The starting design is a 63-residue, three-helix minibinder that lays its first helix across a largely helical patch of its target, the 2-amino-4-hydroxy-6-hydroxymethyldihydropteridine pyrophosphokinase of Ignavibacterium. All structures and binding effects here are computed, not measured.

Target sequence: MSHEQHTAFIGIGSNLGNRIENIRKAVNLINETEGIQLLAVSSVYESLPFGNHNQQNFYNAVIKIQTNLTPFKLFELLKKFELMLGRIHRAHWGPREIDLDILLFNNLILSDDVLTLPHKEMHLRDFVLLPLAEIDRKVIHPVYKLTADQLLNKIKDRTIISKIDEKILKEEKEIG

Starting binder: SMEEYQEQFYELHLEFLSTKTKGELTPEKEAYFRREFKKLLEKAYPGDEKEVKLMFDLIFSEQ

The two are predicted to dock like this:
Amino acid sequence: MSHEQHTAFIGIGSNLGNRIENIRKAVNLINETEGIQLLAVSSVYESLPFGNHNQQNFYNAVIKIQTNLTPFKLFELLKKFELMLGRIHRAHWGPREIDLDILLFNNLILSDDVLTLPHKEMHLRDFVLLPLAEIDRKVIHPVYKLTADQLLNKIKDRTIISKIDEKILKEEKEIG
Amino acid sequence: SMEEYQEQFYELHLEFLSTKTKGELTPEKEAYFRREFKKLLEKAYPGDEKEVKLMFDLIFSEQ
């Protein structure tokens, strides 16, 4: 296990099936992973599909983790979980049950073929910024040098329509 | 139901990760998990050995 610990924020979305349960399962898998510690979990927010209203509404959340994984290893892990939480029959994939995106990894600015940090769209998305601000009011976007709240105030066309009363963790469970 | 295998898969996956993270993954337990994952994948992808192997390798390929 590496001595180096990193802080990362992960955006979670689901618009297919049992959306709250999909999010709960993803958080549980992440928290049970060696080298990851769950630090905070946002409320779940319901939002209209960005740019296309023919889909079911999204449930969105953000989590904060501590990890000794590199950004690329974390990315690979999250893509595995997306596959494993989706339908087992990969050849018939349509919209996935869960989306897992790295939003921020420390203050790292990275532009690579497979991974961009900060997430390239997060500053435009109220369904990311609101739950992010909920769990860490002081985190700064390293490119724009603004907090999640400050970025959220710049968004004119909001997509969030409600806050879901069901919690991702039943009772502030200890992180395993 | 069609979702039955997905639920069993999730539960087994969570158990595997938990066992590994707690440092309790003995060779015997790993063999158990490999067998159980193989069984579930074969039921989910009947007759599709290529897909079973792909998914199996995703579970057991580690950093």

Binder Phe9, Tyr10, His13, Leu14 and Leu17 cover a nonpolar surface formed by target Leu29, Phe81, Met84 and Ile88. Along the polar rim, binder Glu7 pairs with target Lys25, while binder Ser18 and Thr21 hydrogen-bond around target Glu32 and Glu34. Binder Gln6, Ala44 and Tyr45 gather at target Ile88, and the third helix brings Met55 and Ile59 against target Met84. This design is the first incumbent, the standard each variant must beat.

The binder bearing Ser18 to Ala, Leu41 to Lys and Leu58 to Met is predicted to stick far worse than the incumbent. Alanine cannot keep the serine's hydrogen bond to target Glu32. Binder Leu41 only grazes target Ile88, and Leu58 brushes target Lys80, Leu83 and Met84. The variant has no reliable placement, and the replacements cannot be judged separately.

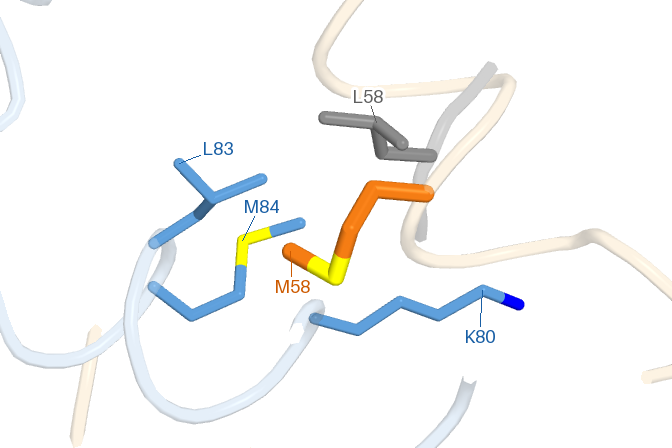
Binder Leu58 to Met, overlaid on the incumbent's pose near target Lys80, Leu83 and Met84, with the old side chain gray, the new one orange and target residues blue. Here and below, any dashes link polar atoms that lie close in one sampled model; the description keeps to bonds found in a majority of the models.

For Lys20 to Thr, the model expects binding to fall sharply. This first-helix lysine only skims target Glu34, and the variant cannot be placed with confidence. So light a contact hardly explains the loss, though weaker charge attraction or threonine's poorer fit to a helix might contribute.

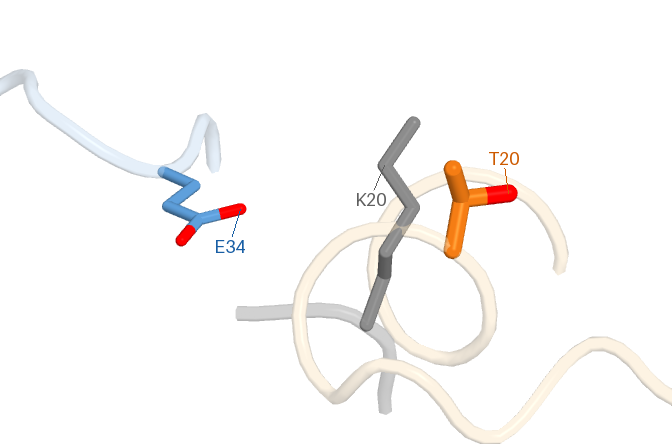
Binder Lys20 to Thr beside target Glu34.

If Met55 were changed to Asp, binding would be expected to be badly compromised. The methionine rests against target Met84, whereas the aspartate variant finds no convincing pose. A short, charged side chain is presumably costly to strip of water at this greasy contact.

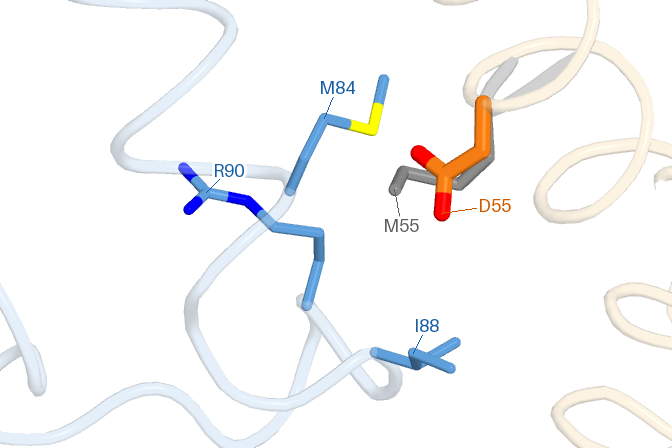
Binder Met55 to Asp, overlaid on the incumbent's pose near target Met84, Ile88 and Arg90.

The short version for Glu7 to Lys, Leu14 to Pro and Thr21 to Ile: much worse predicted binding. No dependable pose emerges, and each replacement is suspect. Lysine puts a like charge opposite target Lys25, proline may distort the helix where leucine meets target Asn28, Leu29 and Glu32, and isoleucine lacks threonine's hydroxyl for bonding to the target backbone.

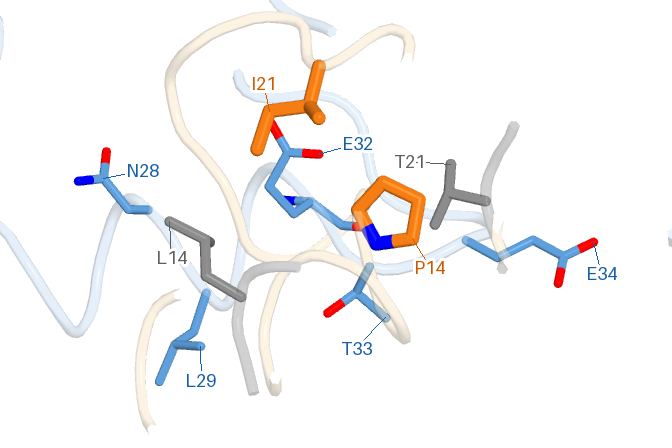
Binder Thr21 to Ile and Leu14 to Pro, overlaid on the incumbent's pose near target Asn28, Leu29, Glu32, Thr33 and Glu34.

With Tyr10 to Trp, the binder is predicted to hold the target far less well than the incumbent. Tyrosine lies against target Lys25 and Leu29 and hydrogen-bonds to target Asn28. The variant's placement is uncertain, but the larger indole probably cannot reproduce that combination of fit and polar contact.

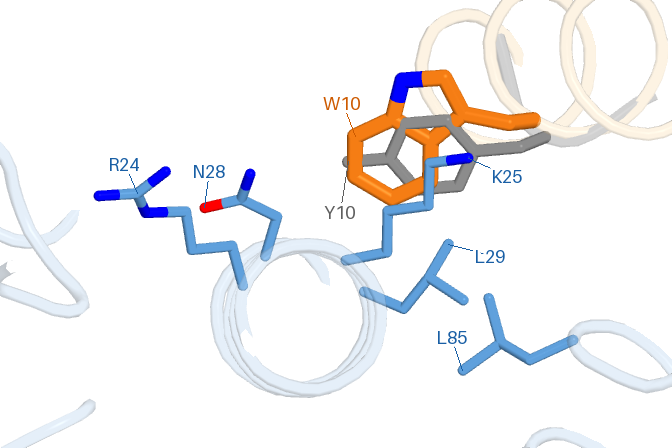
Binder Tyr10 to Trp, overlaid on the incumbent's pose near target Arg24, Lys25, Asn28, Leu29 and Leu85.

For Tyr10 to Trp together with Ala44 to Thr and Gln63 to Ser, the model expects a steep fall in binding, with no settled pose. Binder Ala44 touches target Ile88 from the second helix, while the terminal Gln63 has no steady partner. Whatever those replacements do individually, they do not rescue the tryptophan.

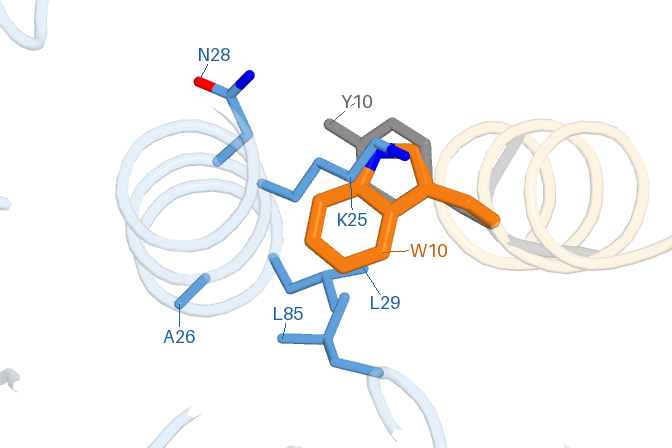
Binder Tyr10 to Trp, overlaid on the incumbent's pose near target Lys25, Ala26, Asn28, Leu29 and Leu85.

Were Tyr10 replaced by Asp, binding would be expected to suffer severely. The variant has no trustworthy pose. Aspartate might attract target Lys25, but it has no ring to cover target Leu29. Taken with tryptophan, this suggests a site suited to tyrosine's particular shape and hydroxyl.

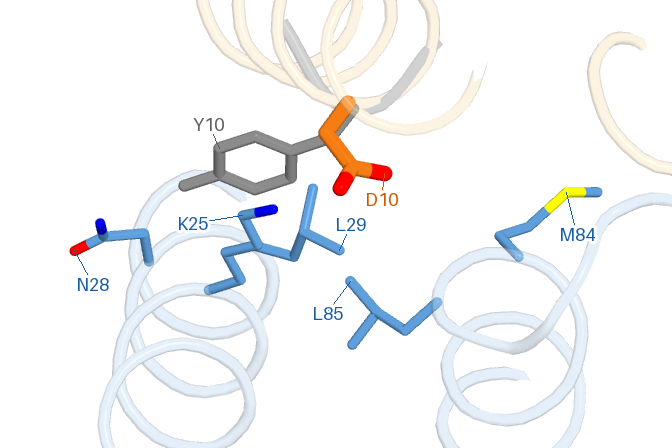
Binder Tyr10 to Asp, overlaid on the incumbent's pose near target Lys25, Asn28, Leu29, Met84 and Leu85.

In brief, for Ser18 to Asn: worse predicted binding, though by less than the preceding variants. Serine hydrogen-bonds to target Glu32. Asparagine could also donate a bond, but the complex becomes uncertain, perhaps because the longer amide suits the spacing poorly.

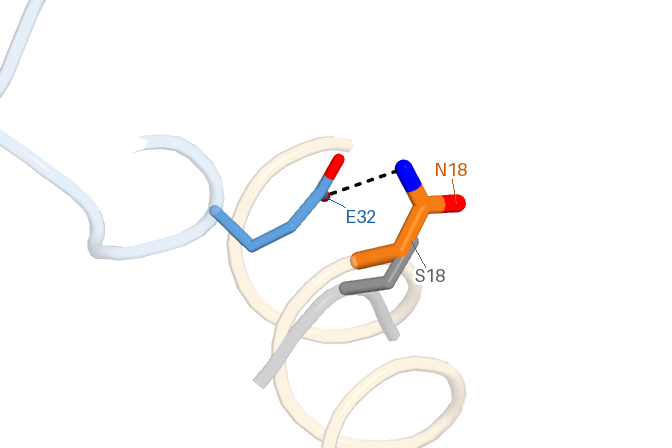
Binder Ser18 to Asn beside target Glu32.

The binder carrying Phe9 to Tyr is expected to stick far worse than the incumbent. Phenylalanine nestles against target Met84 and Ile88, and the variant cannot be positioned reliably. The added hydroxyl may be crowded or left without a partner among these nonpolar side chains.

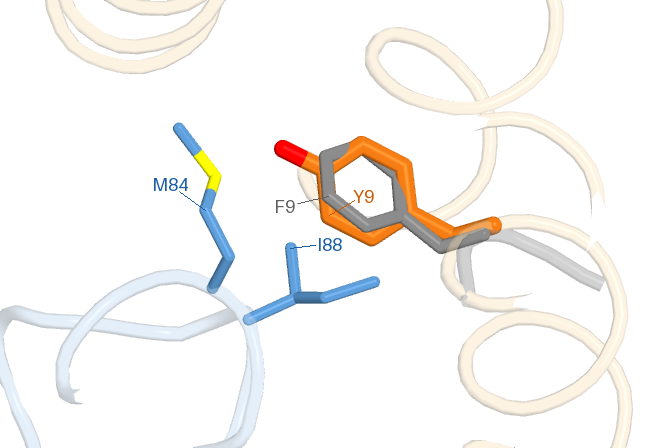
Binder Phe9 to Tyr, overlaid on the incumbent's pose near target Met84 and Ile88.

For Glu7 to Gln, Leu41 to Tyr and Ile59 to Val, predicted binding drops steeply. Glutamine gives up the charge that pairs with target Lys25, tyrosine adds bulk near target Ile88, and valine shortens a side chain touching target Met84. With no clear pose and everything changed together, the cause stays open.

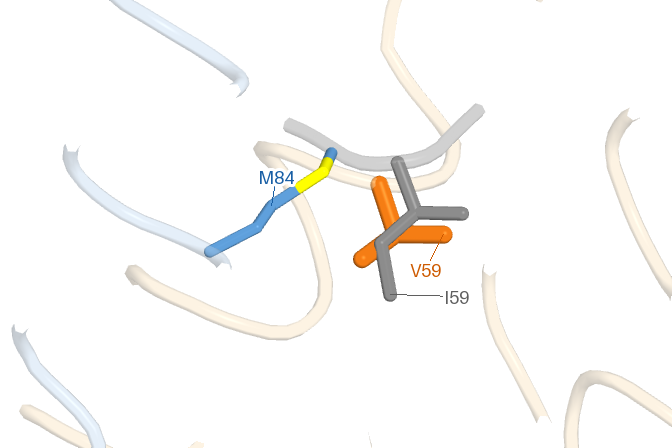
Binder Ile59 to Val beside target Met84.

If Leu17 to Val, Lys20 to Ala and Leu58 to Glu were introduced, binding would be expected to weaken greatly. Binder Leu17 fits against target Leu29, Glu32 and Phe81, which valine may struggle to reach. The other replacements remove a positive charge near target Glu34 and add a negative one near target Leu83 and Met84. The pose is unresolved, and any of them could contribute.

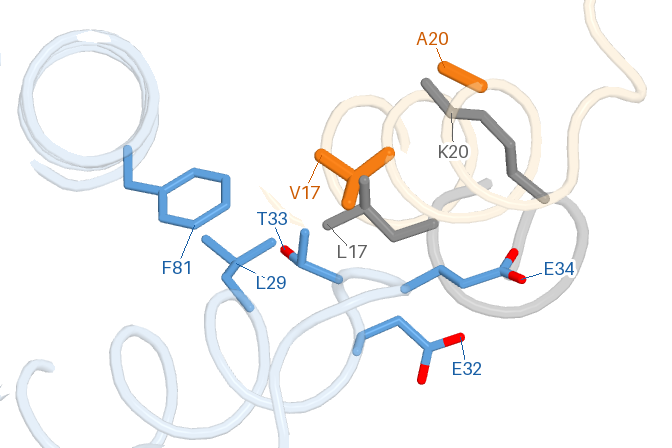
Binder Leu17 to Val and Lys20 to Ala near target Leu29, Glu32, Thr33, Glu34 and Phe81.

The short version for Glu7 to Arg, Tyr10 to Arg and Leu14 to Ile: binding is predicted to be far weaker. No credible arrangement is found. Positive charges replace both the acid and the ring that engage target Lys25, and a branch close to the backbone changes the shape offered to target Leu29. Repulsion is plausible, but this variant does not isolate it.

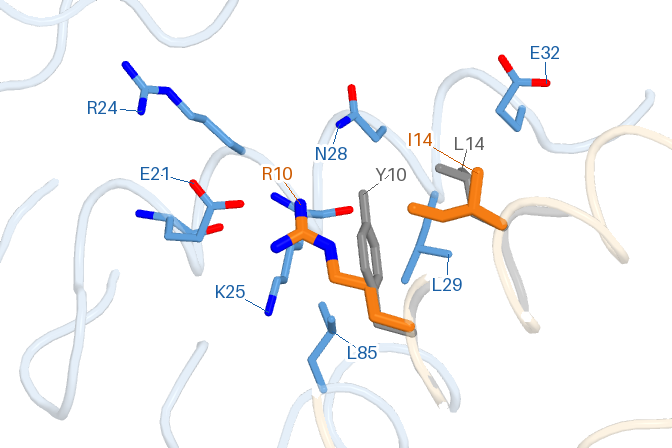
Binder Tyr10 to Arg and Leu14 to Ile, overlaid on the incumbent's pose near target Arg24, Lys25, Asn28, Leu29 and Glu32.

The binder bearing Thr21 to Lys is predicted to stick far better than the incumbent. Threonine hydrogen-bonds to the backbone of target Glu32 and Glu34. Lysine instead stretches along target Glu32, Thr33 and Glu34 and bonds to the backbone of target Asn31 and Ile36. Its length seems to deliver an amino group to carbonyls at the end of a target helix, where positive charge is generally welcome. This variant becomes the incumbent.

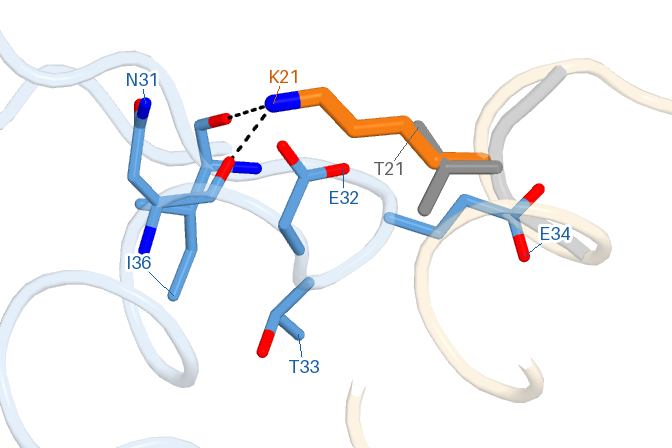
Binder Thr21 to Lys near target Asn31, Glu32, Thr33, Glu34 and Ile36.

For Gln6 to Met, Lys21 to Asn and Ala44 to Trp, the model expects binding to fall far below the new incumbent's. Binder Gln6 and Ala44 both touch target Ile88, where tryptophan might be too bulky, and asparagine lacks lysine's reach. The variant has no secure pose, so the blame cannot be divided.

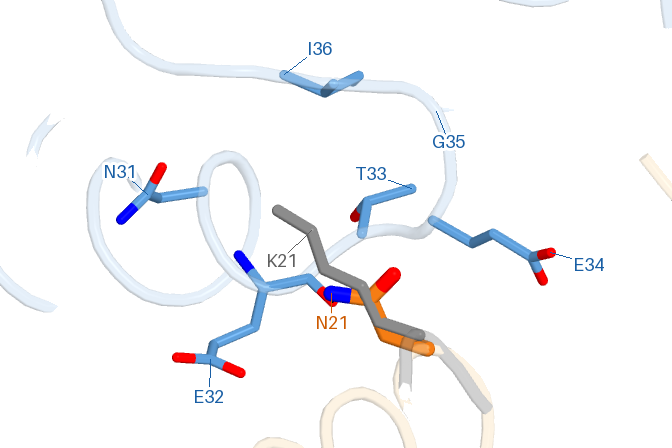
Binder Lys21 to Asn near target Asn31 through Ile36.

If Lys21 to Asn were made alone, binding would be expected to be heavily compromised. Asparagine still leans on target Glu32 and Glu34, but the backbone bonds to target Asn31 and Ile36 disappear, along with the contact to target Thr33. A polar side chain is apparently not enough without lysine's length or charge.

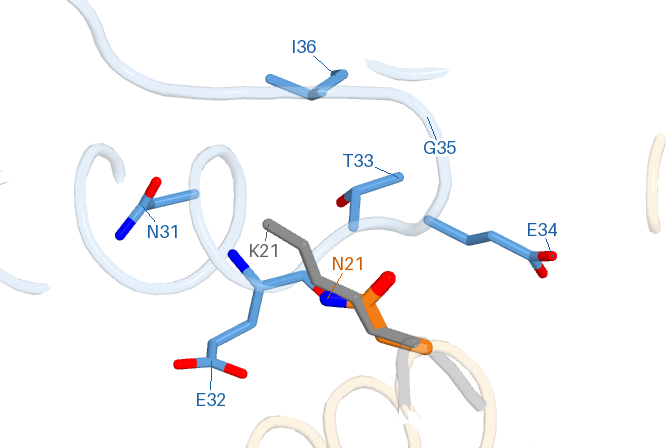
Binder Lys21 to Asn beside target Asn31, Glu32, Thr33, Glu34, Gly35 and Ile36.

In brief, for His13 to Leu, Leu54 to Phe and Glu62 to Ile: better predicted binding. Binder Leu13 keeps the histidine's contacts with target Leu29 and Met84 but loses target Phe81. From positions that had no steady partner, binder Phe54 now brushes target Leu83 and binder Ile62 settles against target Met84. Elsewhere, binder Ser61 gains a backbone hydrogen bond to target Lys80, while binder Met2 and Tyr45 let go of target His89 and Ile88, respectively. More nonpolar cover around target Met84 may explain the gain, though no single replacement can claim it. All three pass into the incumbent.

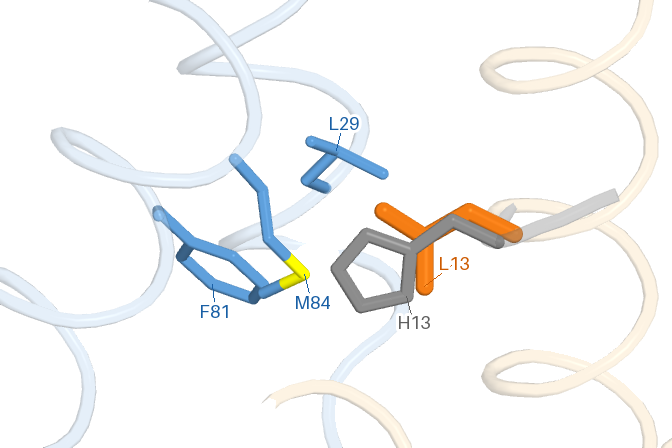
Binder His13 to Leu near target Leu29, Phe81 and Met84.

With Glu3 to Pro, the binder is predicted to stick about as well as the incumbent. Neither side chain makes lasting contact with the target, and proline is often tolerated in a helix's first turn. The replacement is not carried forward.

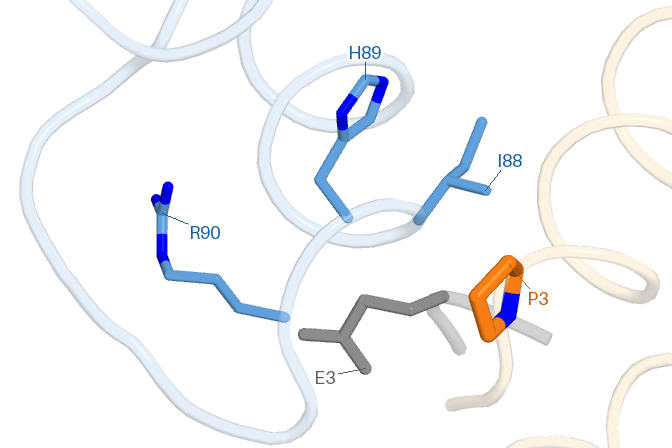
Binder Glu3 to Pro with target Ile88, His89 and Arg90.

The best design overall carries Thr21 to Lys, His13 to Leu, Leu54 to Phe and Glu62 to Ile. It is predicted to bind far better than the start, with a confidently modelled interface.

Final binder: SMEEYQEQFYELLLEFLSTKKKGELTPEKEAYFRREFKKLLEKAYPGDEKEVKFMFDLIFSIQ

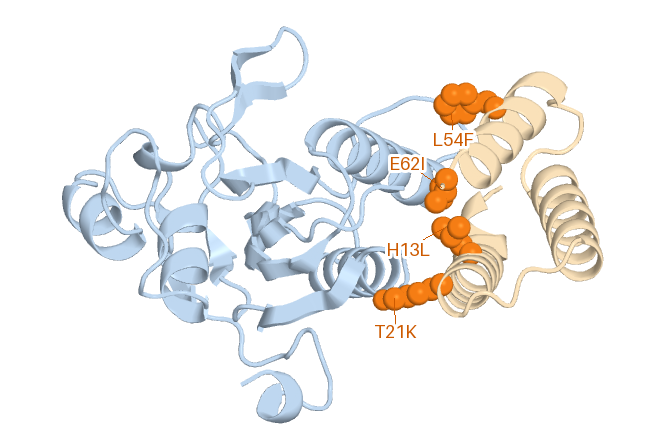
The whole final complex, with the target pale blue, the binder pale orange and side chains that differ from the start as orange spheres.

The predictions favor a binder with a nonpolar center over target Leu29, Phe81 and Met84, supplied here by Phe9, Leu13, Leu14 and Leu17 on the first helix and by Met55, Leu58 and Ile62 on and just beyond the third. At the rim, they favor tyrosine at binder position 10 against target Lys25 and Asn28, a small hydroxyl at 18 for target Glu32, and a long, positive lysine at 21 to reach the backbone of target Asn31 and Ile36. Binder Glu7 keeps its salt bridge to target Lys25, although it is never tested alone.

Single replacements give the firmest support for binder Phe9, Tyr10, Ser18, Lys20, Lys21 and Met55, with Lys20 mattering more than its contacts suggest. The predictions argue against adding a hydroxyl at binder position 9 or an acid at 55, trading Tyr10 for a bulkier ring or a short acid, lengthening Ser18 to an amide, and exchanging either lysine for a short polar residue.